# Nanobody edits against a TIGR03757 family integrating conjugative element protein

Target sequence: MLVVTDSRHPVQAPAGVRIIELDQATRIEVELAAHLPADPQQAAALVRQRLHDGGEALQRRIGHAYQGVADAWGLGIAKIPAVVVDRRYVVYGEPDVPRAVARINAYRSTQP

Starting nanobody, numbered sequentially like the target: EVQLVESGGGLVQAGGSLRLSCVASGITFGLFGMAWYRQPPGNERDWVATIALELTYYADSVKGRFTVSRDNAKNTLYLQMNSLEPEDTATYYCWDGINRIWGQGTLVTVSS

Computed backbone of the complex, before any changes:
């Protein structure tokens, strides 16, 4: 099970649920670009230093954020928030994840 | 109207090099990330590389072999691919994180 959303569409999810936030990489990059000097070379040097200071963990966070975009595309997500079960069943527009799962389970129980 | 158009794909022998381009129209490149993804035939789309504010990030599978760059005056994103392997065979897509748009893709085939 996974959830696809962004920072403008908060969801209520249990711990351990995978959440793909489509704007996560942009938000990290905005943080890295905060309070930059006007000189482009000094700005670039500062951002490089911030990325280096964040280490492998920050770079992994960035990579996971970018891969999440492709994963959401592969699932055919048309809108957000989206709750996806078994890469097949989707509920849109329901920010309460347990409620979305209950709706999916009710639908599945009526299928042959 | 925002569009991304990839080019430069083709057939290349293992060990060879190829340079992909992605030209953007209807947007001005900024500080935020643009990325390359690839989709091997019959497989999921995978993140490859990103450039944001002169920072570059790479998936582990391409580190040291691929280089992402951009020319903001030409609104063009580049991917220099060296030491190509058959496993690099895929359709390569560029992606703009601000507008959440994909290009049409360009096919790269690496023969053994």

All structures and effects described here come from computation, not from experiment.

## A35F

What happens when the binder's Ala35, in CDR1, becomes phenylalanine? Computed binding goes down sharply from the starting design, which remains the incumbent. Alanine packs against the target's Tyr66, whereas the mutant cannot be placed reliably. There is probably too little room for a second ring.

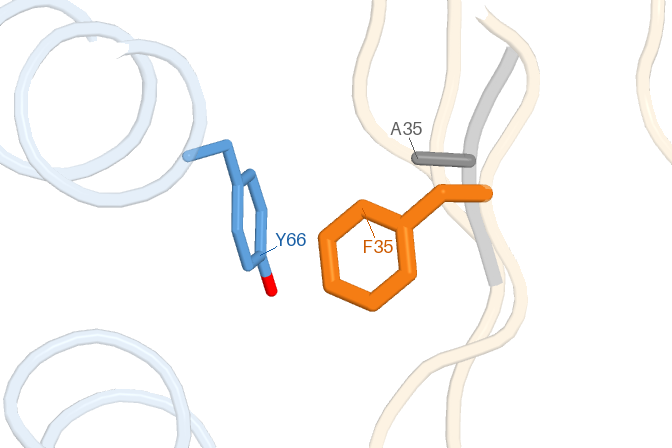
A35F beside target Tyr66, with the old side chain gray, the new one orange and target residues blue. Here and below, any dashes link polar atoms that lie close in one sampled model; a bond that most other predictions lack is treated as absent in the text.

## W95L and R100H

How does CDR3 respond to leucine at 95 and histidine at 100? The pair is predicted to destabilize the complex severely and is dropped. Trp95 covers the target's Tyr66 and Val69, and Arg100 forms a salt bridge with its Asp6. The mutant has no dependable model, and the two edits' effects cannot be separated.

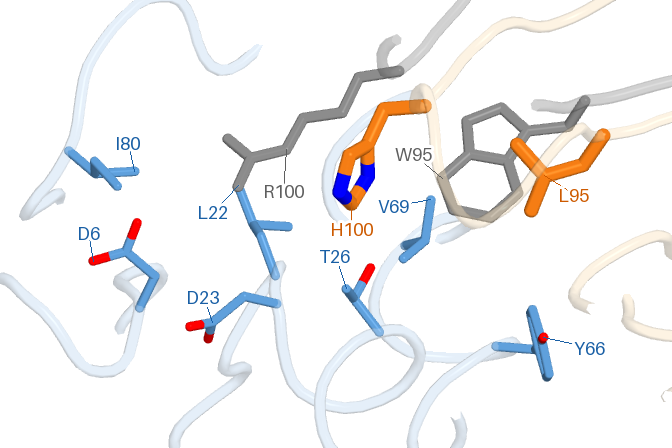
W95L and R100H with target Asp6, Tyr66 and Val69.

## G97F

What does phenylalanine do in place of CDR3's Gly97? This mutant scores far below the incumbent. Glycine has no consistent contact with the target, and the mutant's placement is uncertain. The loop may need glycine's flexibility or small size.

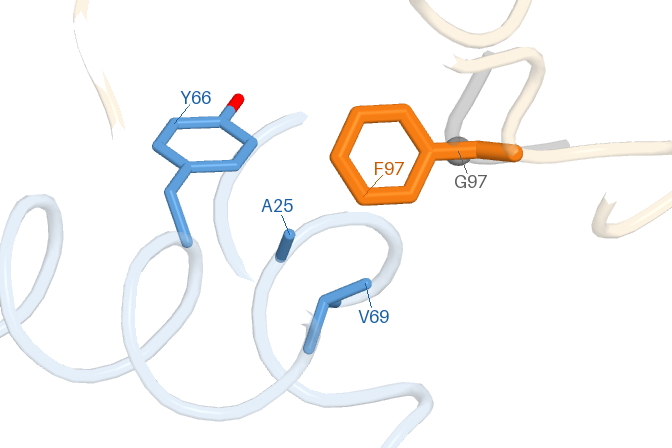
G97F with target Ala25, Tyr66 and Val69.

## Y57F

Does removing the hydroxyl from Tyr57, in CDR2, matter? Computed binding is essentially unchanged, so tyrosine stays. Both rings lie against the target's Leu51 and Ile62, and phenylalanine also reaches Gln59. The hydroxyl appears dispensable.

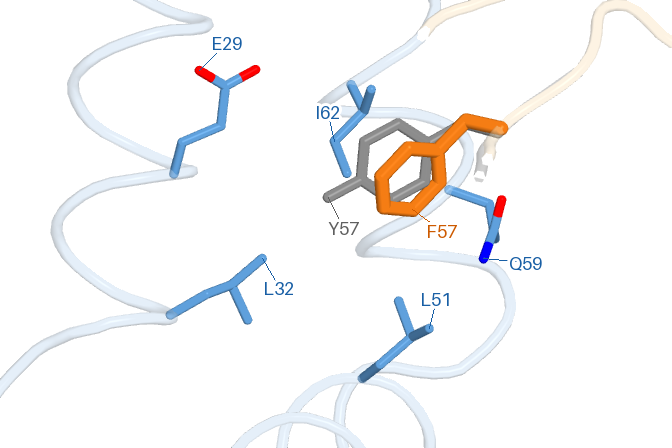
Y57F with target Leu51, Gln59 and Ile62.

## L53F and L55F

What follows when both these CDR2 leucines become phenylalanines? Computed binding goes up, and the mutant becomes the incumbent. Leu53 only grazes the target's Ala33, while Phe53 rests on Leu36 and Val47. Phe55 keeps leucine's contacts with target Val47 and Leu51, gives up Arg48, and adds Glu29 and Leu32. The binder's Phe32 also picks up target Thr26. Broader rings plausibly cover this largely hydrophobic patch better, though the credit belongs to the pair.

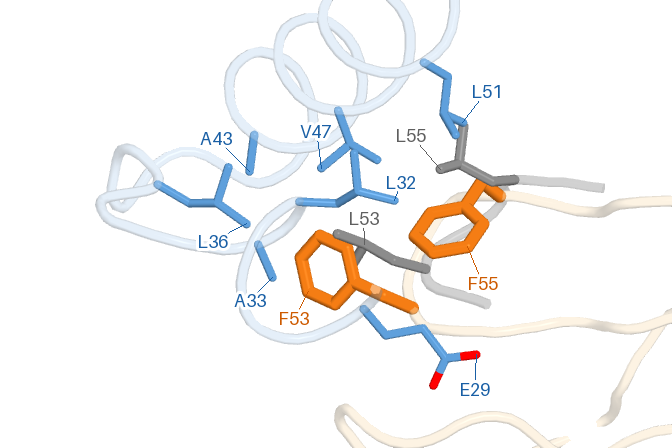
L53F and L55F with target Leu32, Leu36, Val47 and Leu51.

## F55Y

What is the effect of adding a hydroxyl to the binder's Phe55? The edit is predicted to destabilize the complex greatly and is discarded. Phenylalanine sits among the target's Glu29, Leu32, Val47 and Leu51, but tyrosine yields no trustworthy arrangement. Its hydroxyl may be crowded, or buried without a hydrogen-bond partner.

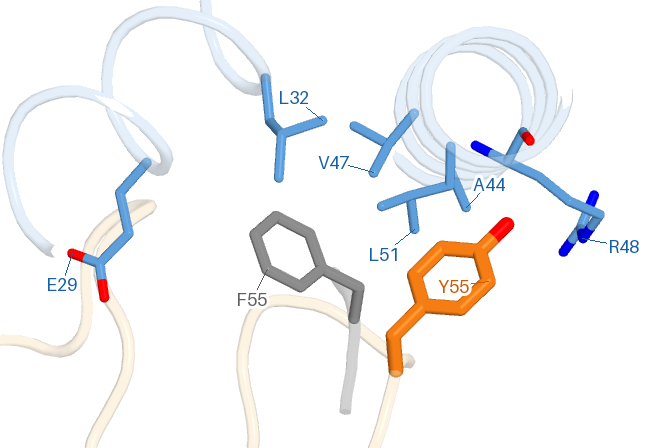
F55Y with target Glu29, Leu32, Val47 and Leu51.

## F55L and Y57D

How does CDR2 fare with leucine back at 55 and aspartate at 57? The mutant scores far below the incumbent. The edits remove Phe55 from its patch and Tyr57 from the target's Ile62, and no convincing complex emerges. Since the starting design accommodates Leu55, a charge beside hydrophobic Ile62 is the likelier cause, although aspartate is not tested alone.

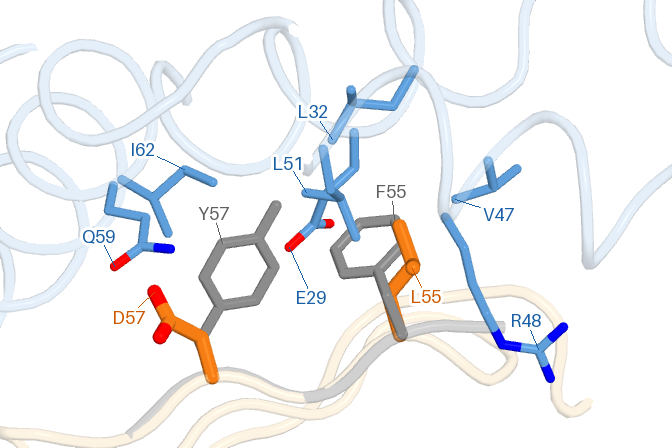
F55L and Y57D laid onto the earlier design's pose, with target Leu32, Val47, Leu51 and Ile62.

## G33H

What happens if CDR1's Gly33 becomes histidine? Computed binding goes down steeply, so glycine stays. Its backbone forms a hydrogen bond with the target's Glu29, while the mutant has no well-defined position. A side chain may obstruct that close approach.

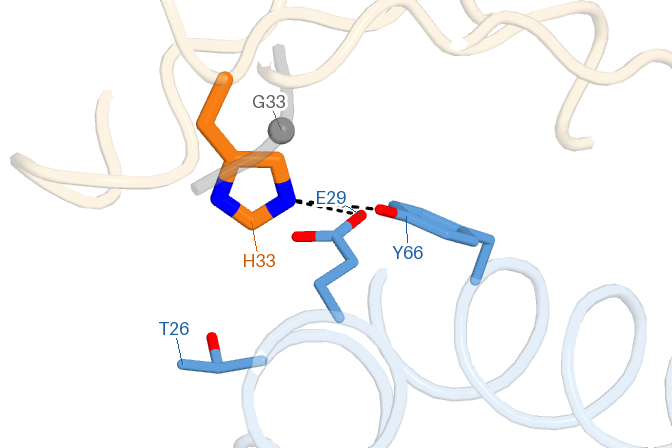
G33H with target Thr26, Glu29 and Tyr66.

## F32L

How does leucine compare with Phe32 in CDR1? The mutant scores level with the incumbent and is not adopted. Phenylalanine packs against the target's Thr26 and Val30, while leucine merely brushes these and Glu29. The ring's closer packing seems to contribute little.

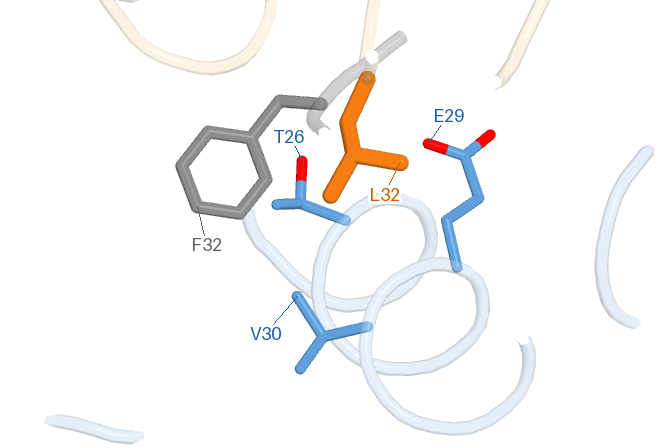
F32L with target Thr26, Glu29 and Val30.

## Y57F alongside Phe53 and Phe55

What does Y57F do in the edited CDR2? Here it is predicted to stabilize the complex and is carried forward. Tyr57 now packs only against the target's Ile62, whereas Phe57 also meets Leu32, Leu51, Leu58 and Gln59. The backbone of binder Tyr58 gains a hydrogen bond to target Gln59, and binder Trp47 reaches Ile62, although Phe55 loses Glu29. The neighboring edits may let a ring without a hydroxyl settle deeper, which would explain why the same edit was neutral earlier.

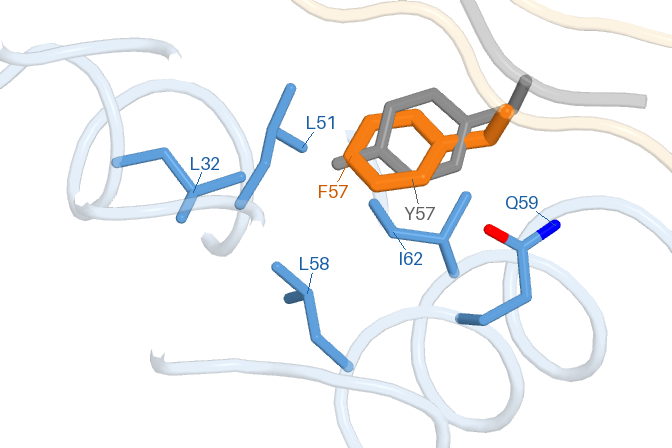
Y57F with target Leu32, Leu51, Leu58, Gln59 and Ile62.

## F53E

What does glutamate do in place of the binder's Phe53? Computed binding goes down, and phenylalanine is retained. In this incumbent the ring lies on the target's Glu29 and Ala33, while glutamate scarcely reaches Ala33. Distant contacts also go, including the salt bridge from binder Arg100 to target Asp6. Lost packing is a likely cause, perhaps compounded by repulsion from Glu29.

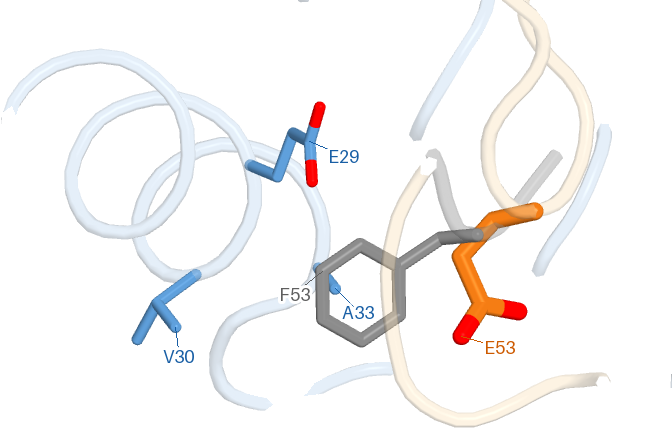
F53E with target Glu29, Val30 and Ala33.

## R100P

How does proline serve at position 100 of CDR3? The mutant scores below the incumbent. Arginine both packs against the target's Asp6 and pairs with its charge, while proline makes no lasting contact. Binder Ala35, Gln39 and Glu54 also lose target Tyr66, Trp73 and Val47, respectively. Either the missing charge or a constrained backbone could be responsible.

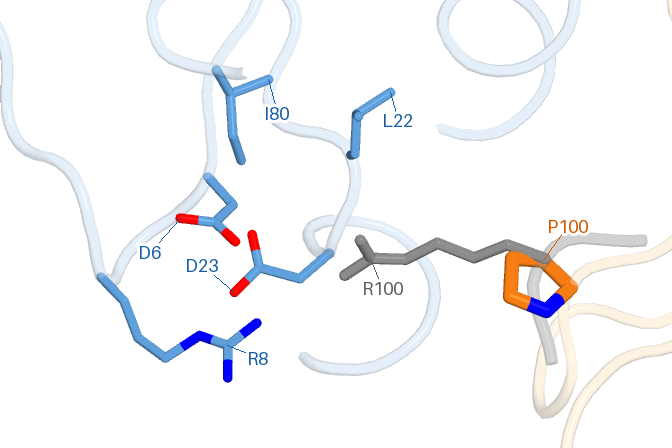
R100P with target Asp6, Arg8 and Leu22.

## G33H alongside Phe57

What does histidine at 33 do once the binder carries Phe57? It is again predicted to destabilize the complex strongly and is rejected. In place of glycine's backbone bond, histidine makes its own hydrogen bond to the target's Glu29 and packs against it and Thr26. However, binder Phe32 loses target Val30, Ala35 loses Tyr66, and Glu54 loses Val47. The added bulk appears to displace more than it contributes.

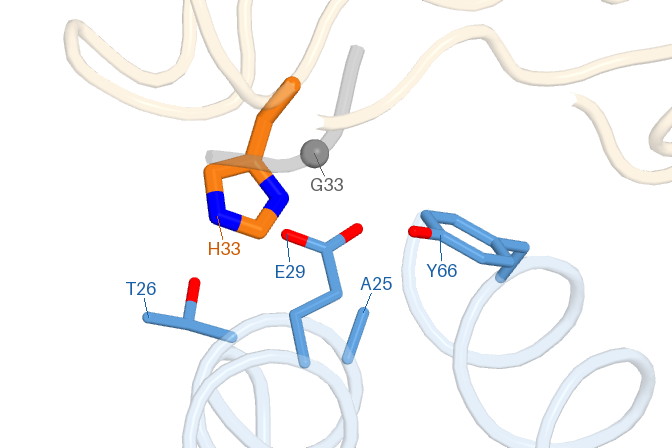
G33H with target Thr26, Glu29 and Tyr66.

## R100T

What is the result of putting threonine at binder position 100? Computed binding goes down, leaving the incumbent in place. Threonine does not replace arginine's salt bridge to the target's Asp6, and binder Ala35, Gln39 and Trp47 lose target Tyr66, Trp73 and Ile62. Proline's backbone constraint therefore seems unlikely to be the whole story at this position.

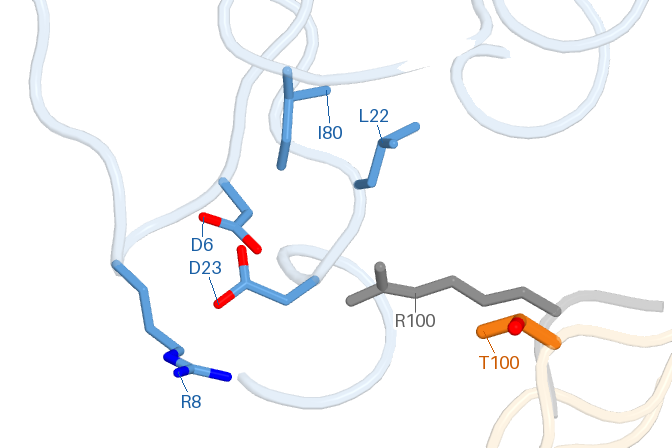
R100T with target Asp6, Arg8 and Leu22.

## R100K

How does lysine compare with the binder's Arg100? The mutant scores about even with the incumbent, which keeps arginine. Lysine also fails to hold the target's Asp6, and binder Gln39, Glu54 and Trp102 lose target Trp73, Val47 and Val69. The contacts do not explain this tolerance. A long, positive side chain may suffice without a fixed salt bridge.

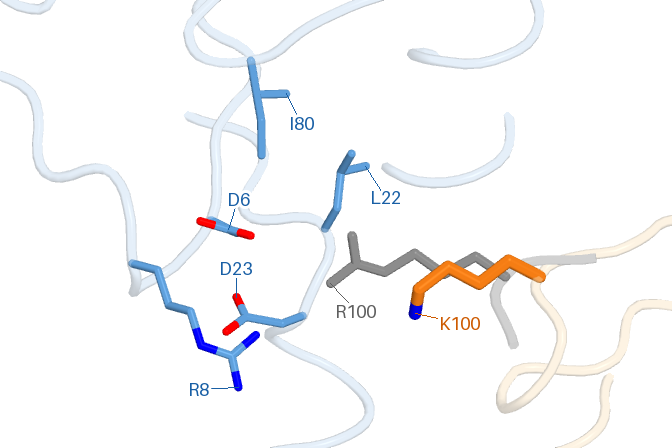
R100K with target Asp6, Arg8 and Leu22.

## F53S

What happens with serine in place of the binder's Phe53? The edit is predicted to destabilize the complex and is set aside. The ring's packing on target Glu29 and Ala33 disappears, with nothing to replace it. Because neutral serine and charged glutamate both cost computed binding, the loss of nonpolar bulk is the simplest shared explanation.

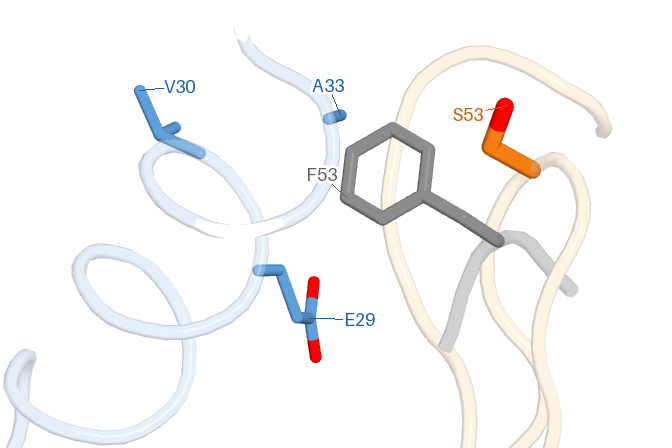
F53S with target Glu29, Val30 and Ala33.

## M34L

What does exchanging CDR1's Met34 for leucine do? The mutant scores above the incumbent and replaces it. Methionine has no regular contact with the target, and leucine only skims Tyr66. Elsewhere, binder Phe32 gains target Glu29 and Ala33, and Phe55 gains Arg50, while Trp47 loses Ile62 and Trp102 loses Ala70. This position usually faces the nanobody's core, so leucine may act indirectly by repositioning the loops.

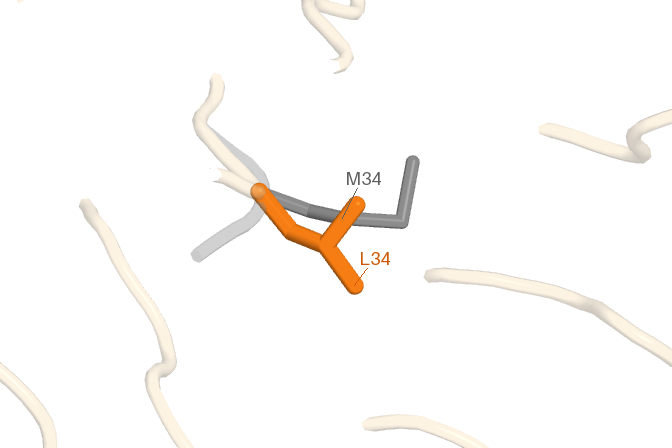
Close-up of M34L, with no target residue near enough to be drawn.

## A59L

Does leucine in place of CDR2's Ala59 make a difference? Computed binding holds steady, and alanine stays. Alanine has no persistent contact, and leucine just brushes the target's Gln59. Binder Glu44 moves away from target Asp71, but Asp60 approaches Glu56, trading one pairing of like charges for another. The position seems peripheral.

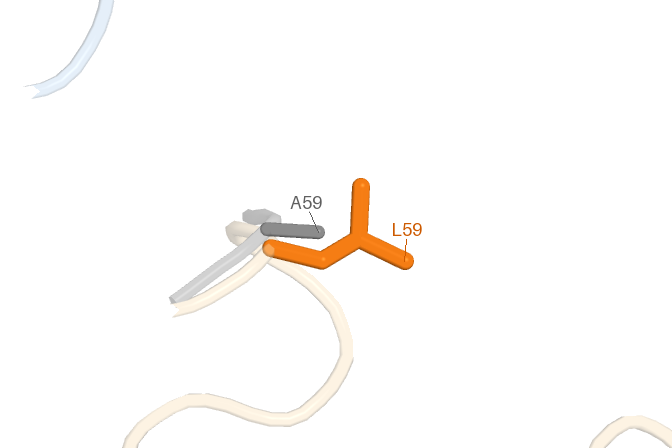
Close-up of A59L, with no target residue near enough to be drawn.

## T50R and F53S

How does CDR2 respond to arginine at 50 together with serine at 53? The mutant scores far below the incumbent and is not kept. Thr50 packs against the target's Tyr66, and Phe53 here lies on Leu36 and Val47, but the mutant cannot be positioned with confidence. F53S alone costs less in an earlier incumbent, suggesting that arginine adds harm, perhaps by crowding Tyr66.

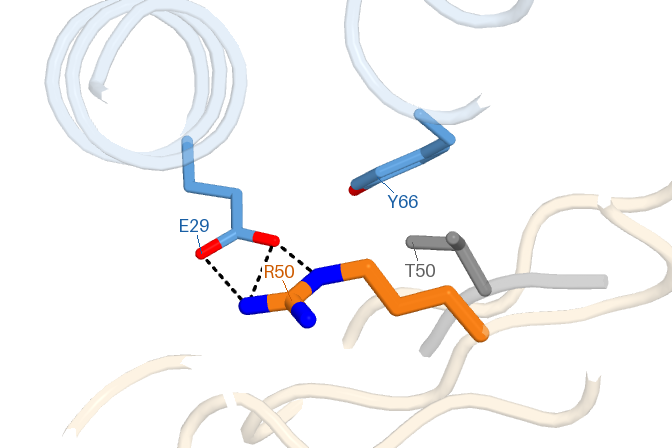
T50R with target Glu29 and Tyr66.

## The resulting design

The best design carries M34L, L53F, L55F and Y57F. It scores far above the start, and its interface is modelled with confidence.

Final sequence: EVQLVESGGGLVQAGGSLRLSCVASGITFGLFGLAWYRQPPGNERDWVATIAFEFTFYADSVKGRFTVSRDNAKNTLYLQMNSLEPEDTATYYCWDGINRIWGQGTLVTVSS

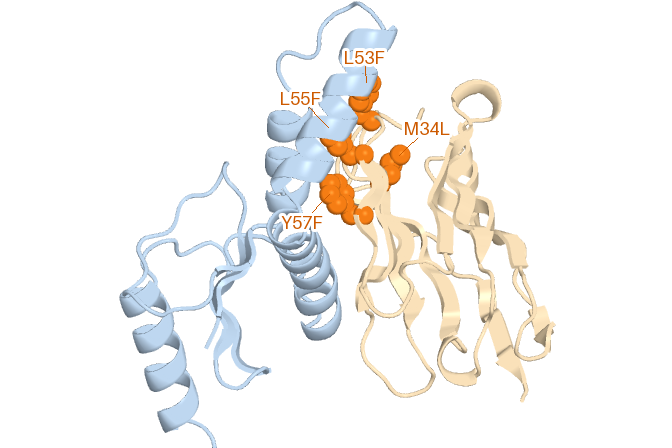
The whole final complex, with the target pale blue, the binder pale orange and side chains that differ from the start as orange spheres.

## What the predictions favor

The predictions favor phenylalanines at binder positions 53, 55 and 57, covering the target's hydrophobic Leu32, Leu36, Val47, Leu51, Leu58 and Ile62. Serine or glutamate at 53 and tyrosine at 55 are disfavored, as is probably aspartate at 57. Phe57 improves on tyrosine only after the other two rings are present.

Around the target's Tyr66, the models favor keeping the binder's small Ala35 and probably Thr50. Binder Tyr37, Trp47, Trp95 and Trp102 supply aromatic packing along the helix from Gly63 to Trp73, though none is tested alone.

Binder position 33 is best left as glycine against target Glu29, and a bulky ring should also be avoided at 97. Leucine is preferred to methionine at 34. Near target Asp6, position 100 favors arginine or lysine over threonine or proline. Positions 32 and 59 accept leucine with little change in predicted binding.